# Nanobody variants against a Halomonas PqqD family protein

The target was a PqqD family protein from Halomonas.

Target sequence: MMINSGSIVRRNPVIIAAGVDEEIVMMSSDCGQYFGLSSVAAHIWRLMEEPVRIDTLVELLCEHYDIDPASCEADTLDFAKKMLDAGLFEEINY

Starting nanobody, numbered sequentially along the chain: QVQLQESGGGLVQAGGSLRLSCKASGITLSDSLVTWYRQAPGKERELVALIFDGGFTYTVDSVKGRFTISRDNVQNTVYLEMNNLKPEDTAVYYCNAFPFGRFRNYWGQGTQVTVSS

Predicted structure:
């Protein structure tokens, strides 16, 4: 997937997820398997309750984690690409 | 201070198997998103498989059923078990770790996998 800071992403609605304390527990729709997100990954997931532009996500994360803006943008894009490839996120095109 | 060291690459005949290892120091892989990438000569680096801190795994369609990613938390090591290898799997394989406490990517130096026909 090719994305940039202007891309809009959202949670893939086919993923079944629920909050447990500070973590997110996710279930494969195939059954039986579970997995989790914790720490920063869980935080990012919660920020994406509604579709979000990558540059907005970068701004929120850079401020929250006190990260150099250039490094944060690159790492956020890379993370988003991984999530899109894995089917956890989807891109919204207009 | 943070180091990722890949190992387990080599030359193997088509249909053979290899197990790649990515051992970390300076970070804890059980608190990281760990991804294997590969890059064949003249091609762009591509994602092969990933494993989340909670154990979720994903593998790309081209290797699904042949490659398995796993983690040993005691050894602080992530593995890529590669079975039924094909010549198109020939590439340098890279380990990438994204420790959630640091929100930063770390890369290993890569290990060569060569599959002869």
């Amino acid at each position: 997937m090719m994305i940039n800071s202007g891309s809009i992403v959202r949670r893939n609605p086919v993923i079944i997820a629920a909050g447990v304390d500070e973590e997110i527990v996710m279930m494969s729709s195939d059954c039986g398997q579970y997995f989790g997100l914790s720490s920063v990954a869980a935080h990012i997931w919660r920020l994406m309750e509604e579709p979000v532009r990558i540059d907005t996500l970068v701004e929120l994360l850079c401020e929250h984690y006190d990260i150099d803006p250039a490094s944060c943008e690159a790492d956020t894009l890379d993370f988003a690409k991984k999530m899109l490839d894995a089917g956890l996120f989807e891109e919204i095109n207009y | 201070q943070v180091q990722l060291q890949e190992s387990g690459g080599g030359l193997v005949q088509a249909g053979g198997s290899l197990r790649l290892s990515c051992k970390a120091s300076g970070i804890t892989l059980s608190d990281s998103l760990v991804t294997w990438y590969r890059q064949a000569p003249g091609k762009e680096r591509e994602l092969v498989a990933l494993i989340f801190d909670g154990g979720f795994t994903y593998t790309v369609d081209s290797v699904k059923g042949r490659f398995t990613i796993s983690r040993d938390n005691v050894q602080n090591t992530v593995y890529l078990e590669m079975n039924n290898l094909k010549p198109e799997d020939t590439a340098v394989y890279y380990c990438n770790a994204f420790p959630f406490g640091r929100f930063r990517n770390y890369w290993g130096q890569g290990t060569q996998v060569t599959v002869s026909s």

All structures and binding outcomes here were computational estimates, and none was measured.

## The aromatic side chains and CDR2

The first variant combined Tyr58Ile in CDR2 with Phe103Tyr in CDR3, and the modelled interaction got stronger. Tyr58 had hydrogen-bonded to the backbone of target Asp85, whereas isoleucine simply packed on target Ala86 and Leu88. Phe103 had sat among target Ile44, Leu61, Ile67 and Thr76. Tyrosine shifted toward Tyr65, Cys72 and Asp75, kept Ile67 and added a hydrogen bond to Thr76. Either change could have been responsible, and both were carried forward.

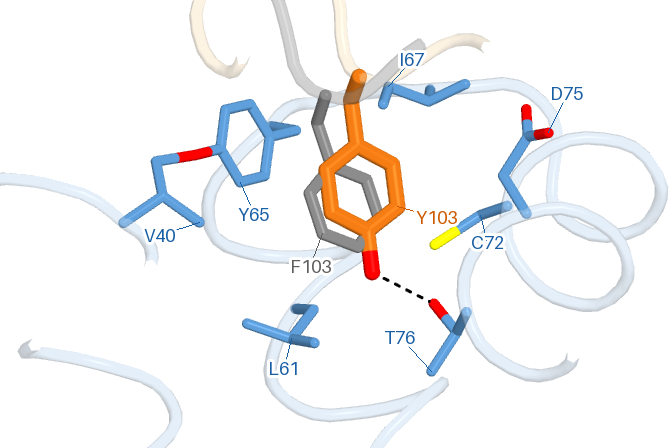
Phe103Tyr near target Leu61, Tyr65, Ile67 and Thr76, with the old side chain gray, the new one orange and target residues blue. Here and below, any dashes link polar atoms that lie close in one sampled model; some don't hold up in repeat predictions, and the text doesn't count them.

With Gly54Asp, Phe100Leu and Asn105Asp together, computed binding fell sharply, and no reliable complex emerged. Gly54 had only grazed target Gly36 and Ser38, Phe100 had rested on target Val40, Ala41 and Phe79, and Asn105 had hydrogen-bonded to target Asp75, Asp78 and Lys82. A carboxylate beside those aspartates was a plausible culprit, though it was never tested alone.

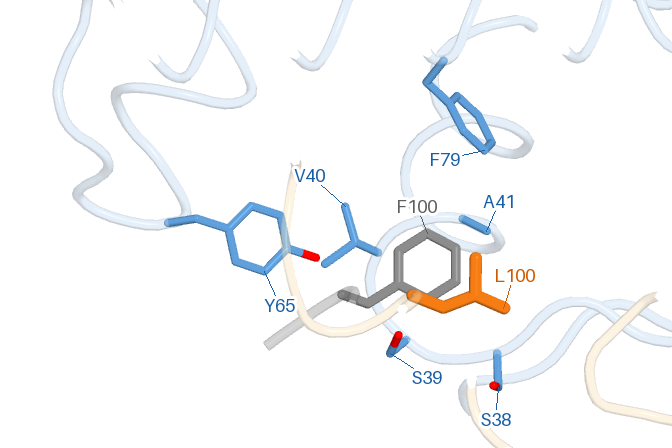
Phe100Leu beside target Val40, Ala41 and Phe79.

Phe98Ala, in CDR3, was predicted to be strongly deleterious. The ring had packed against target Asp75, and without it the model could not place the nanobody with confidence. That modest contact hardly explained so large a loss, so the ring may also have supported the loop's shape.

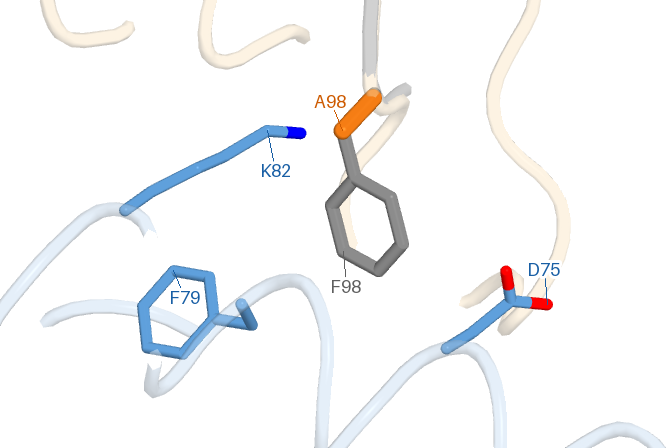
Phe98Ala, laid onto the earlier design's pose, near target Asp75, Phe79 and Lys82.

Tyr103His was expected to reduce affinity. Histidine kept the hydrogen bond to target Thr76 and packed on Leu61 and Tyr65, but lost Ile67, Cys72 and Asp75. The smaller, more polar ring probably filled this largely hydrophobic pocket less well.

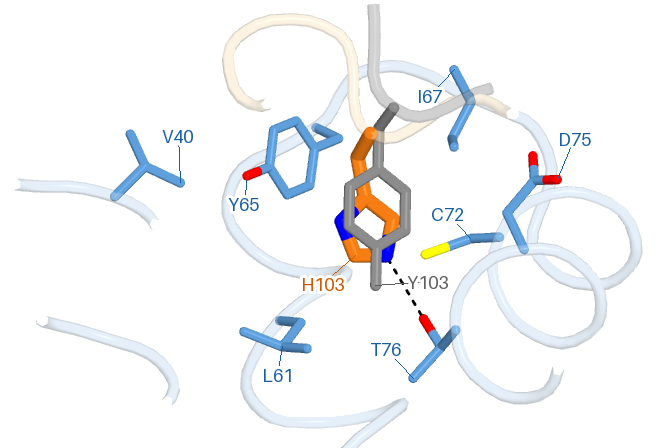
Tyr103His among target Leu61, Tyr65, Ile67, Cys72 and Thr76.

Gly54Pro made the nanobody less likely to bind, by the model. Like glycine, proline only brushed target Gly36, but farther away binder Phe100 lost its contacts with target Tyr65 and Phe79. Proline's rigid backbone may have altered how the nanobody sat.

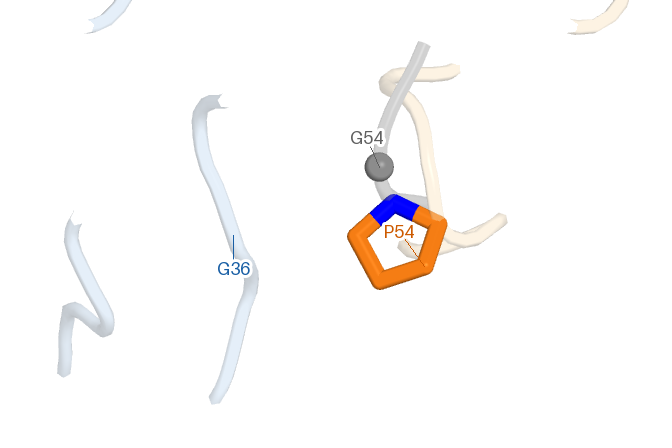
Gly54Pro next to target Gly36.

## Along the target's strand and its neighbouring loops

The next variant brought together Gly54Asn, Phe56Glu and Pro99Ala, and computed binding went up. Asn54 hydrogen-bonded to the backbone of target Gly36, in a strand that glycine had scarcely reached. Phe56 had covered target Met26, Phe35, Leu37 and Leu88, while glutamate lay along Phe35 and Gly36. Binder position 99 made no lasting contact as either residue. Polar side chains could plausibly suit an exposed strand backbone, but the three effects were not separable. All three changes were kept.

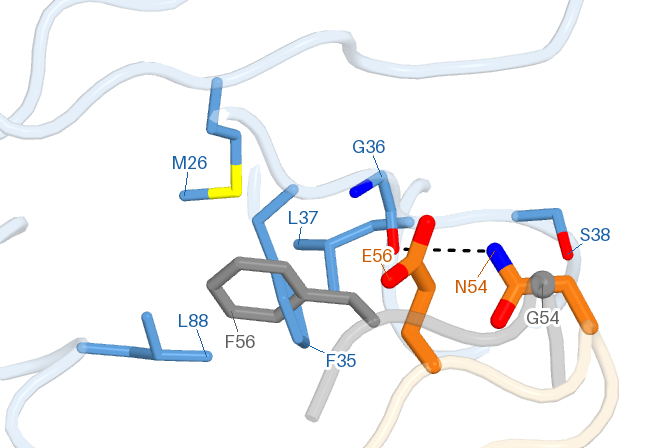
Phe56Glu and Gly54Asn beside target Met26, Phe35, Gly36 and Leu37.

Leu50Tyr, in CDR2, greatly weakened the modelled interaction and left no dependable pose. Leucine had made only glancing contact with target Lys82, Met83 and Ala86. There was probably too little room against that helix for a tyrosine ring.

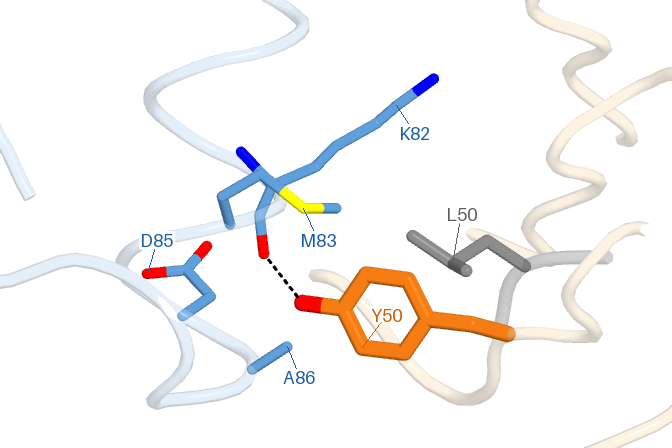
Leu50Tyr facing target Lys82, Met83 and Ala86.

Pairing Asp53Tyr with Arg102Trp was expected to reduce affinity severely, and again the complex could not be placed reliably. Asp53 had hydrogen-bonded to target Ser38, while Arg102 had just skimmed target Ile67. Losing that bond or accommodating either bulky ring could have been the cause.

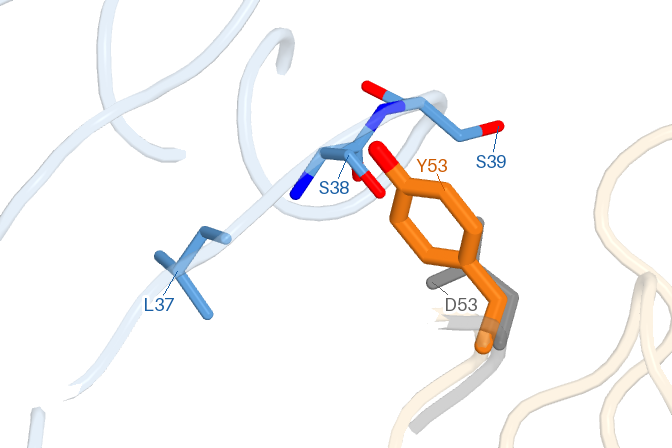
Asp53Tyr, laid onto the earlier design's pose, near target Leu37, Ser38 and Ser39.

## The helix bearing target Asp75 and Lys82

Arg104His, in CDR3, made the modelled interaction much stronger. Arginine had made little contact with target Ser71 and Asp75, whereas histidine both packed on Asp75 and hydrogen-bonded to it. Binder Phe98 also gained contact with target Val40. A compact ring probably held its hydrogen-bond donor in place better than a long, flexible chain. This variant became the best design so far.

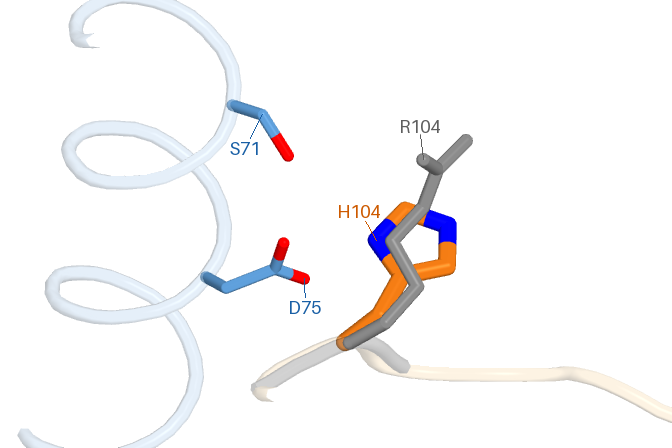
Arg104His beside target Ser71 and Asp75.

Asn54Gly, Glu56Phe and Tyr103Phe restored three starting residues, and computed binding dropped steeply. Gly54 still bonded to target Gly36, through its own backbone. Phe56 spread onto target Met26, Ser28 and Leu88 but gave up the hydrogen bond that Glu56 by then made to the Gly36 backbone. Phe103 lost the bond to target Thr76, along with packing on Val40 and Asp75. The extra hydrophobic contact at 56 apparently did not offset the combined losses.

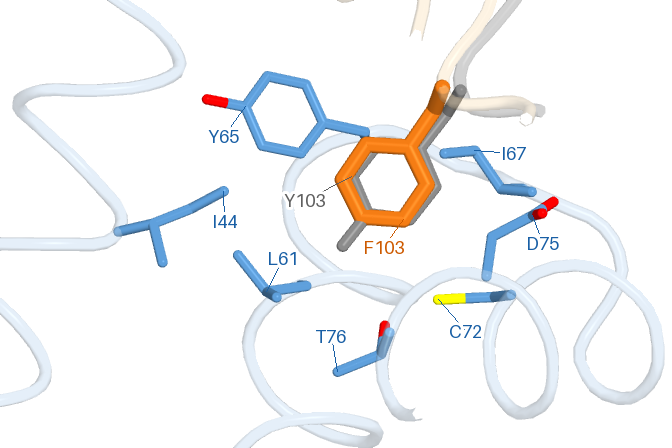
Tyr103Phe among target Leu61, Tyr65, Ile67, Cys72 and Thr76.

Thr35Gln, at the end of CDR1, was predicted to be highly deleterious. Threonine had hardly reached target Lys82. Glutamine packed on it, but binder framework residues Tyr37 and Leu47 lost their own contact with that lysine, and binder Phe52 left target Ala41. The new contact seemed to come at the expense of existing ones.

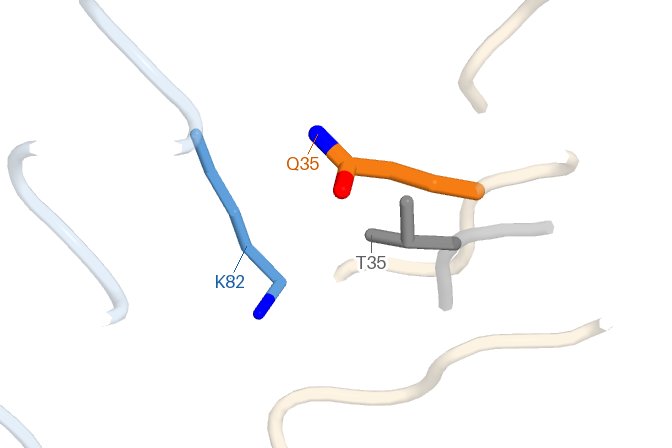
Thr35Gln next to target Lys82.

Thr35Trp also lowered computed binding, though less severely. Tryptophan reached target Lys82 and Met83, while binder Leu33 and Leu47 lost Lys82 and binder Phe52 again left target Ala41. Both larger residues thus appeared to disturb their neighbours' packing. Bulk alone could not explain why glutamine fared worse.

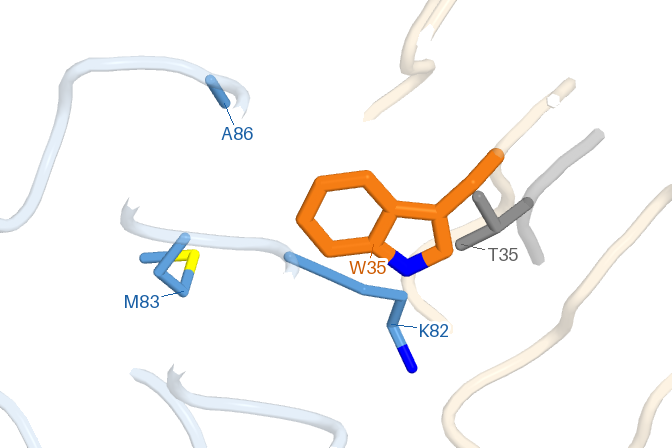
Thr35Trp facing target Lys82, Met83 and Ala86.

## The pocket at target Thr76 and the contacts at Gly36 and Ser38

Tyr103Phe on its own weakened the modelled interaction. Phenylalanine kept the packing on target Val40, Leu61, Tyr65, Ile67, Cys72 and Asp75, and lost only the hydrogen bond to Thr76. This clean comparison suggested that the hydroxyl itself contributed, just as histidine had suggested that the bond was not enough without the packing.

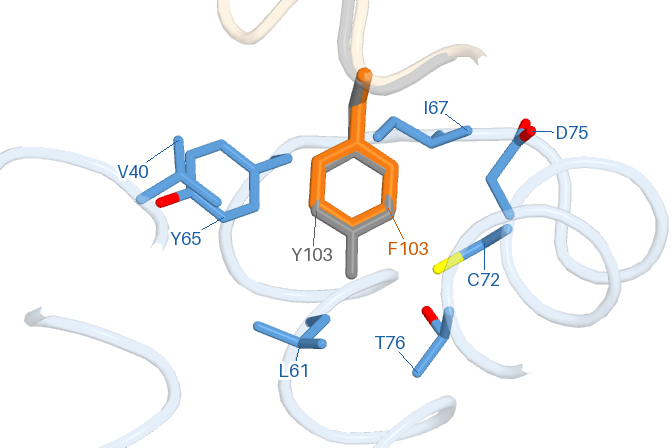
Tyr103Phe surrounded by target Val40, Leu61, Tyr65, Ile67, Cys72, Asp75 and Thr76.

Combining Glu56Phe, Tyr103Phe and His104Arg made binding far less likely, by the model. Phe56 lay on target Tyr34, Phe35 and Gly36 without the backbone hydrogen bond, and Phe103 lost target Thr76 and Tyr65. Arg104 formed a salt bridge with target Asp75 in place of histidine's hydrogen bond and packing, but that charge pair did not rescue the variant.

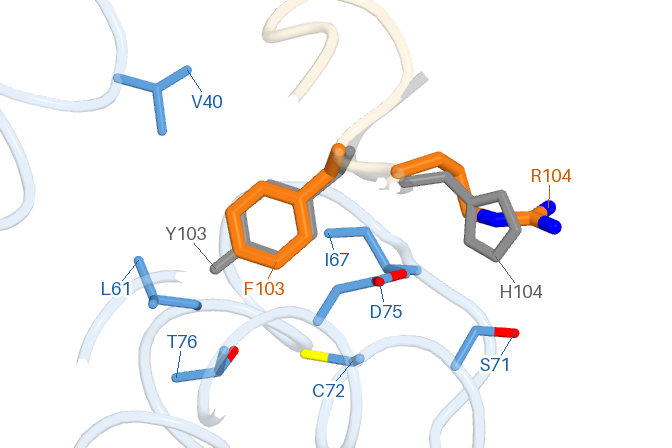
Tyr103Phe and His104Arg near target Ile67, Ser71, Asp75 and Thr76.

Leu33Ile, Phe52Met and Tyr103Asn together were expected to cut affinity sharply, and gave no trustworthy pose. Leu33 had packed on target Phe79 and Lys82, and Phe52 on target Phe35, Leu37, Ala41, Met83 and Leu88. Removing the rings at both 52 and 103 probably left separate hydrophobic patches poorly filled, although no single change could be blamed.

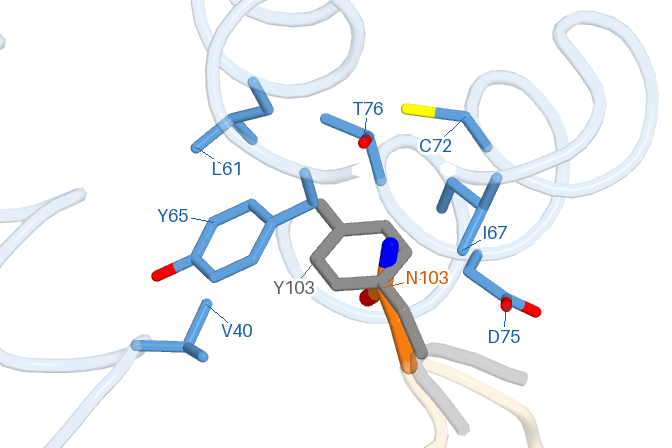
Tyr103Asn among target Val40, Leu61, Tyr65, Ile67 and Thr76.

With Glu56Ile alone, computed binding went down a long way. Isoleucine packed on target Phe35 and Gly36 as glutamate had, but could not hydrogen-bond to the Gly36 backbone. That pointed to the polar end of glutamate as the useful part, in keeping with the variants that restored phenylalanine.

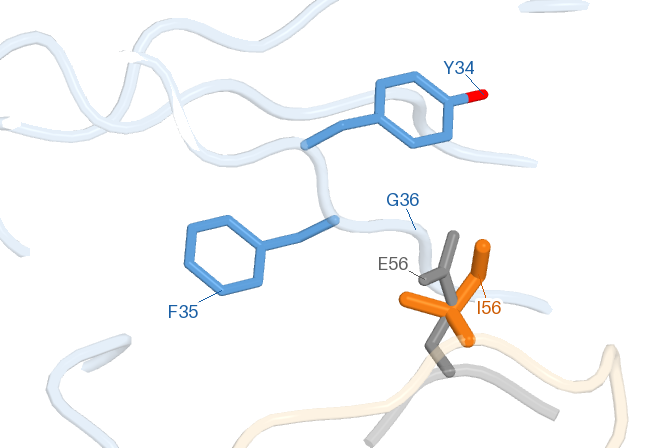
Glu56Ile alongside target Tyr34, Phe35 and Gly36.

Asp53Gln was predicted to be very deleterious, even though glutamine retained a hydrogen bond to target Ser38. Binder Glu56 lost its bond to target Gly36 and Phe52 lost target Ala41, while binder Thr57 gained a backbone bond to target Gln33. The longer side chain may have shifted CDR2 along the strand, and the lost charge could also have mattered.

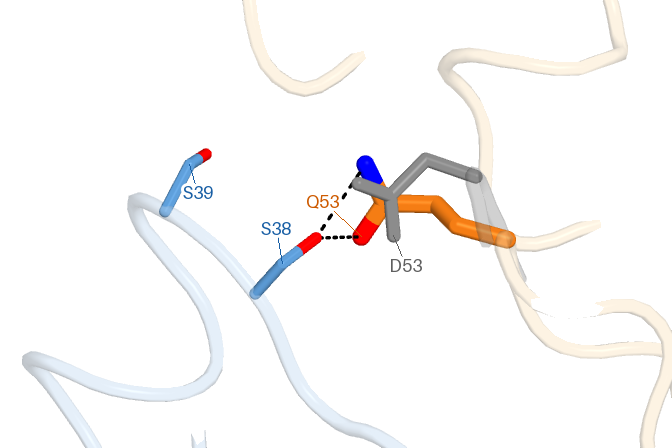
Asp53Gln beside target Ser38 and Ser39.

A variant carrying Asp53Glu, Ile58Val and Tyr103Leu had a much weaker modelled interaction. Glu53 preserved both the charge and the bond to target Ser38. Val58, however, kept only target Ala86, losing Phe35 and Leu88, and Leu103 kept only target Ile67 and Cys72. Thinner packing at both sites was a likely cause, and the effect of glutamate itself remained unresolved.

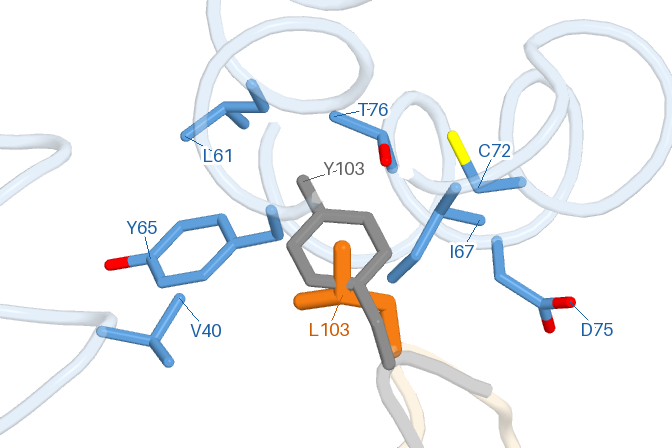
Tyr103Leu near target Tyr65, Ile67, Cys72 and Thr76.

Thr35Ala with Tyr103Arg sent computed binding far down, and the model settled on no convincing complex. Alanine trimmed a side chain that had only brushed target Lys82, while arginine replaced the ring that had filled the pocket at target Thr76. Burying a charge there seemed the likelier problem, but the changes were not separated.

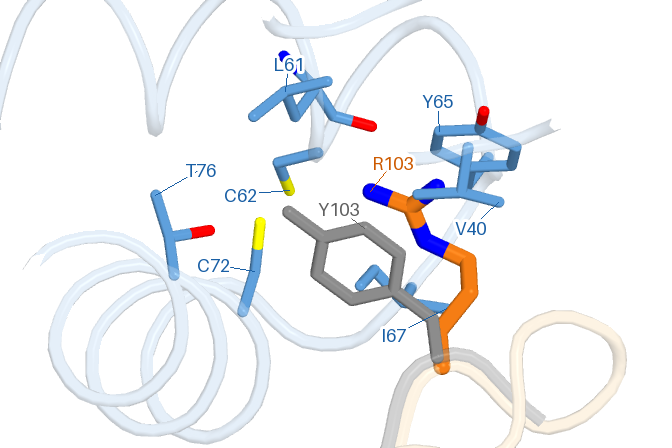
Tyr103Arg, laid onto the earlier design's pose, near target Leu61, Tyr65, Ile67 and Thr76.

## The whole interface

The best design overall was the one completed by Arg104His, which also carried Gly54Asn, Phe56Glu, Tyr58Ile, Pro99Ala and Phe103Tyr. It was predicted to bind much better than the starting nanobody, with a confidently modelled interface.

Final sequence: QVQLQESGGGLVQAGGSLRLSCKASGITLSDSLVTWYRQAPGKERELVALIFDNGETITVDSVKGRFTISRDNVQNTVYLEMNNLKPEDTAVYYCNAFAFGRYHNYWGQGTQVTVSS

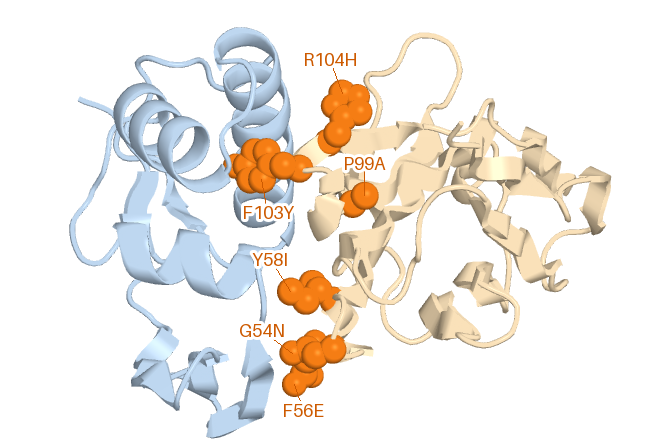
The final complex, with the target pale blue, the nanobody pale orange and the side chains that differ from the start as orange spheres.

In CDR3, the predictions favored tyrosine at 103, which filled the pocket around target Leu61, Tyr65, Ile67 and Cys72 while bonding to Thr76. They preferred histidine at 104 against target Asp75, and a ring at 98, where phenylalanine met target Val40 and Phe79. Binder Phe100 lay on target Ser39 and Val40, and Asn105 bonded to target Asp75 and Lys82, though neither was changed alone.

In CDR2, the predictions favored short, polar Asp53 at target Ser38 and a hydrogen-bonding Glu56 at the target Gly36 backbone. Binder Asn54 bonded to that backbone too, and Phe52 and Ile58 covered the hydrophobic surface around target Phe35 and Leu88, although their individual contributions were not isolated.

The predictions argued against larger side chains at binder positions 35 and 50, which faced the helix bearing target Lys82, and against proline at 54 or a purely hydrophobic residue at 56. At 103, they disfavored giving up either the large ring or its hydroxyl.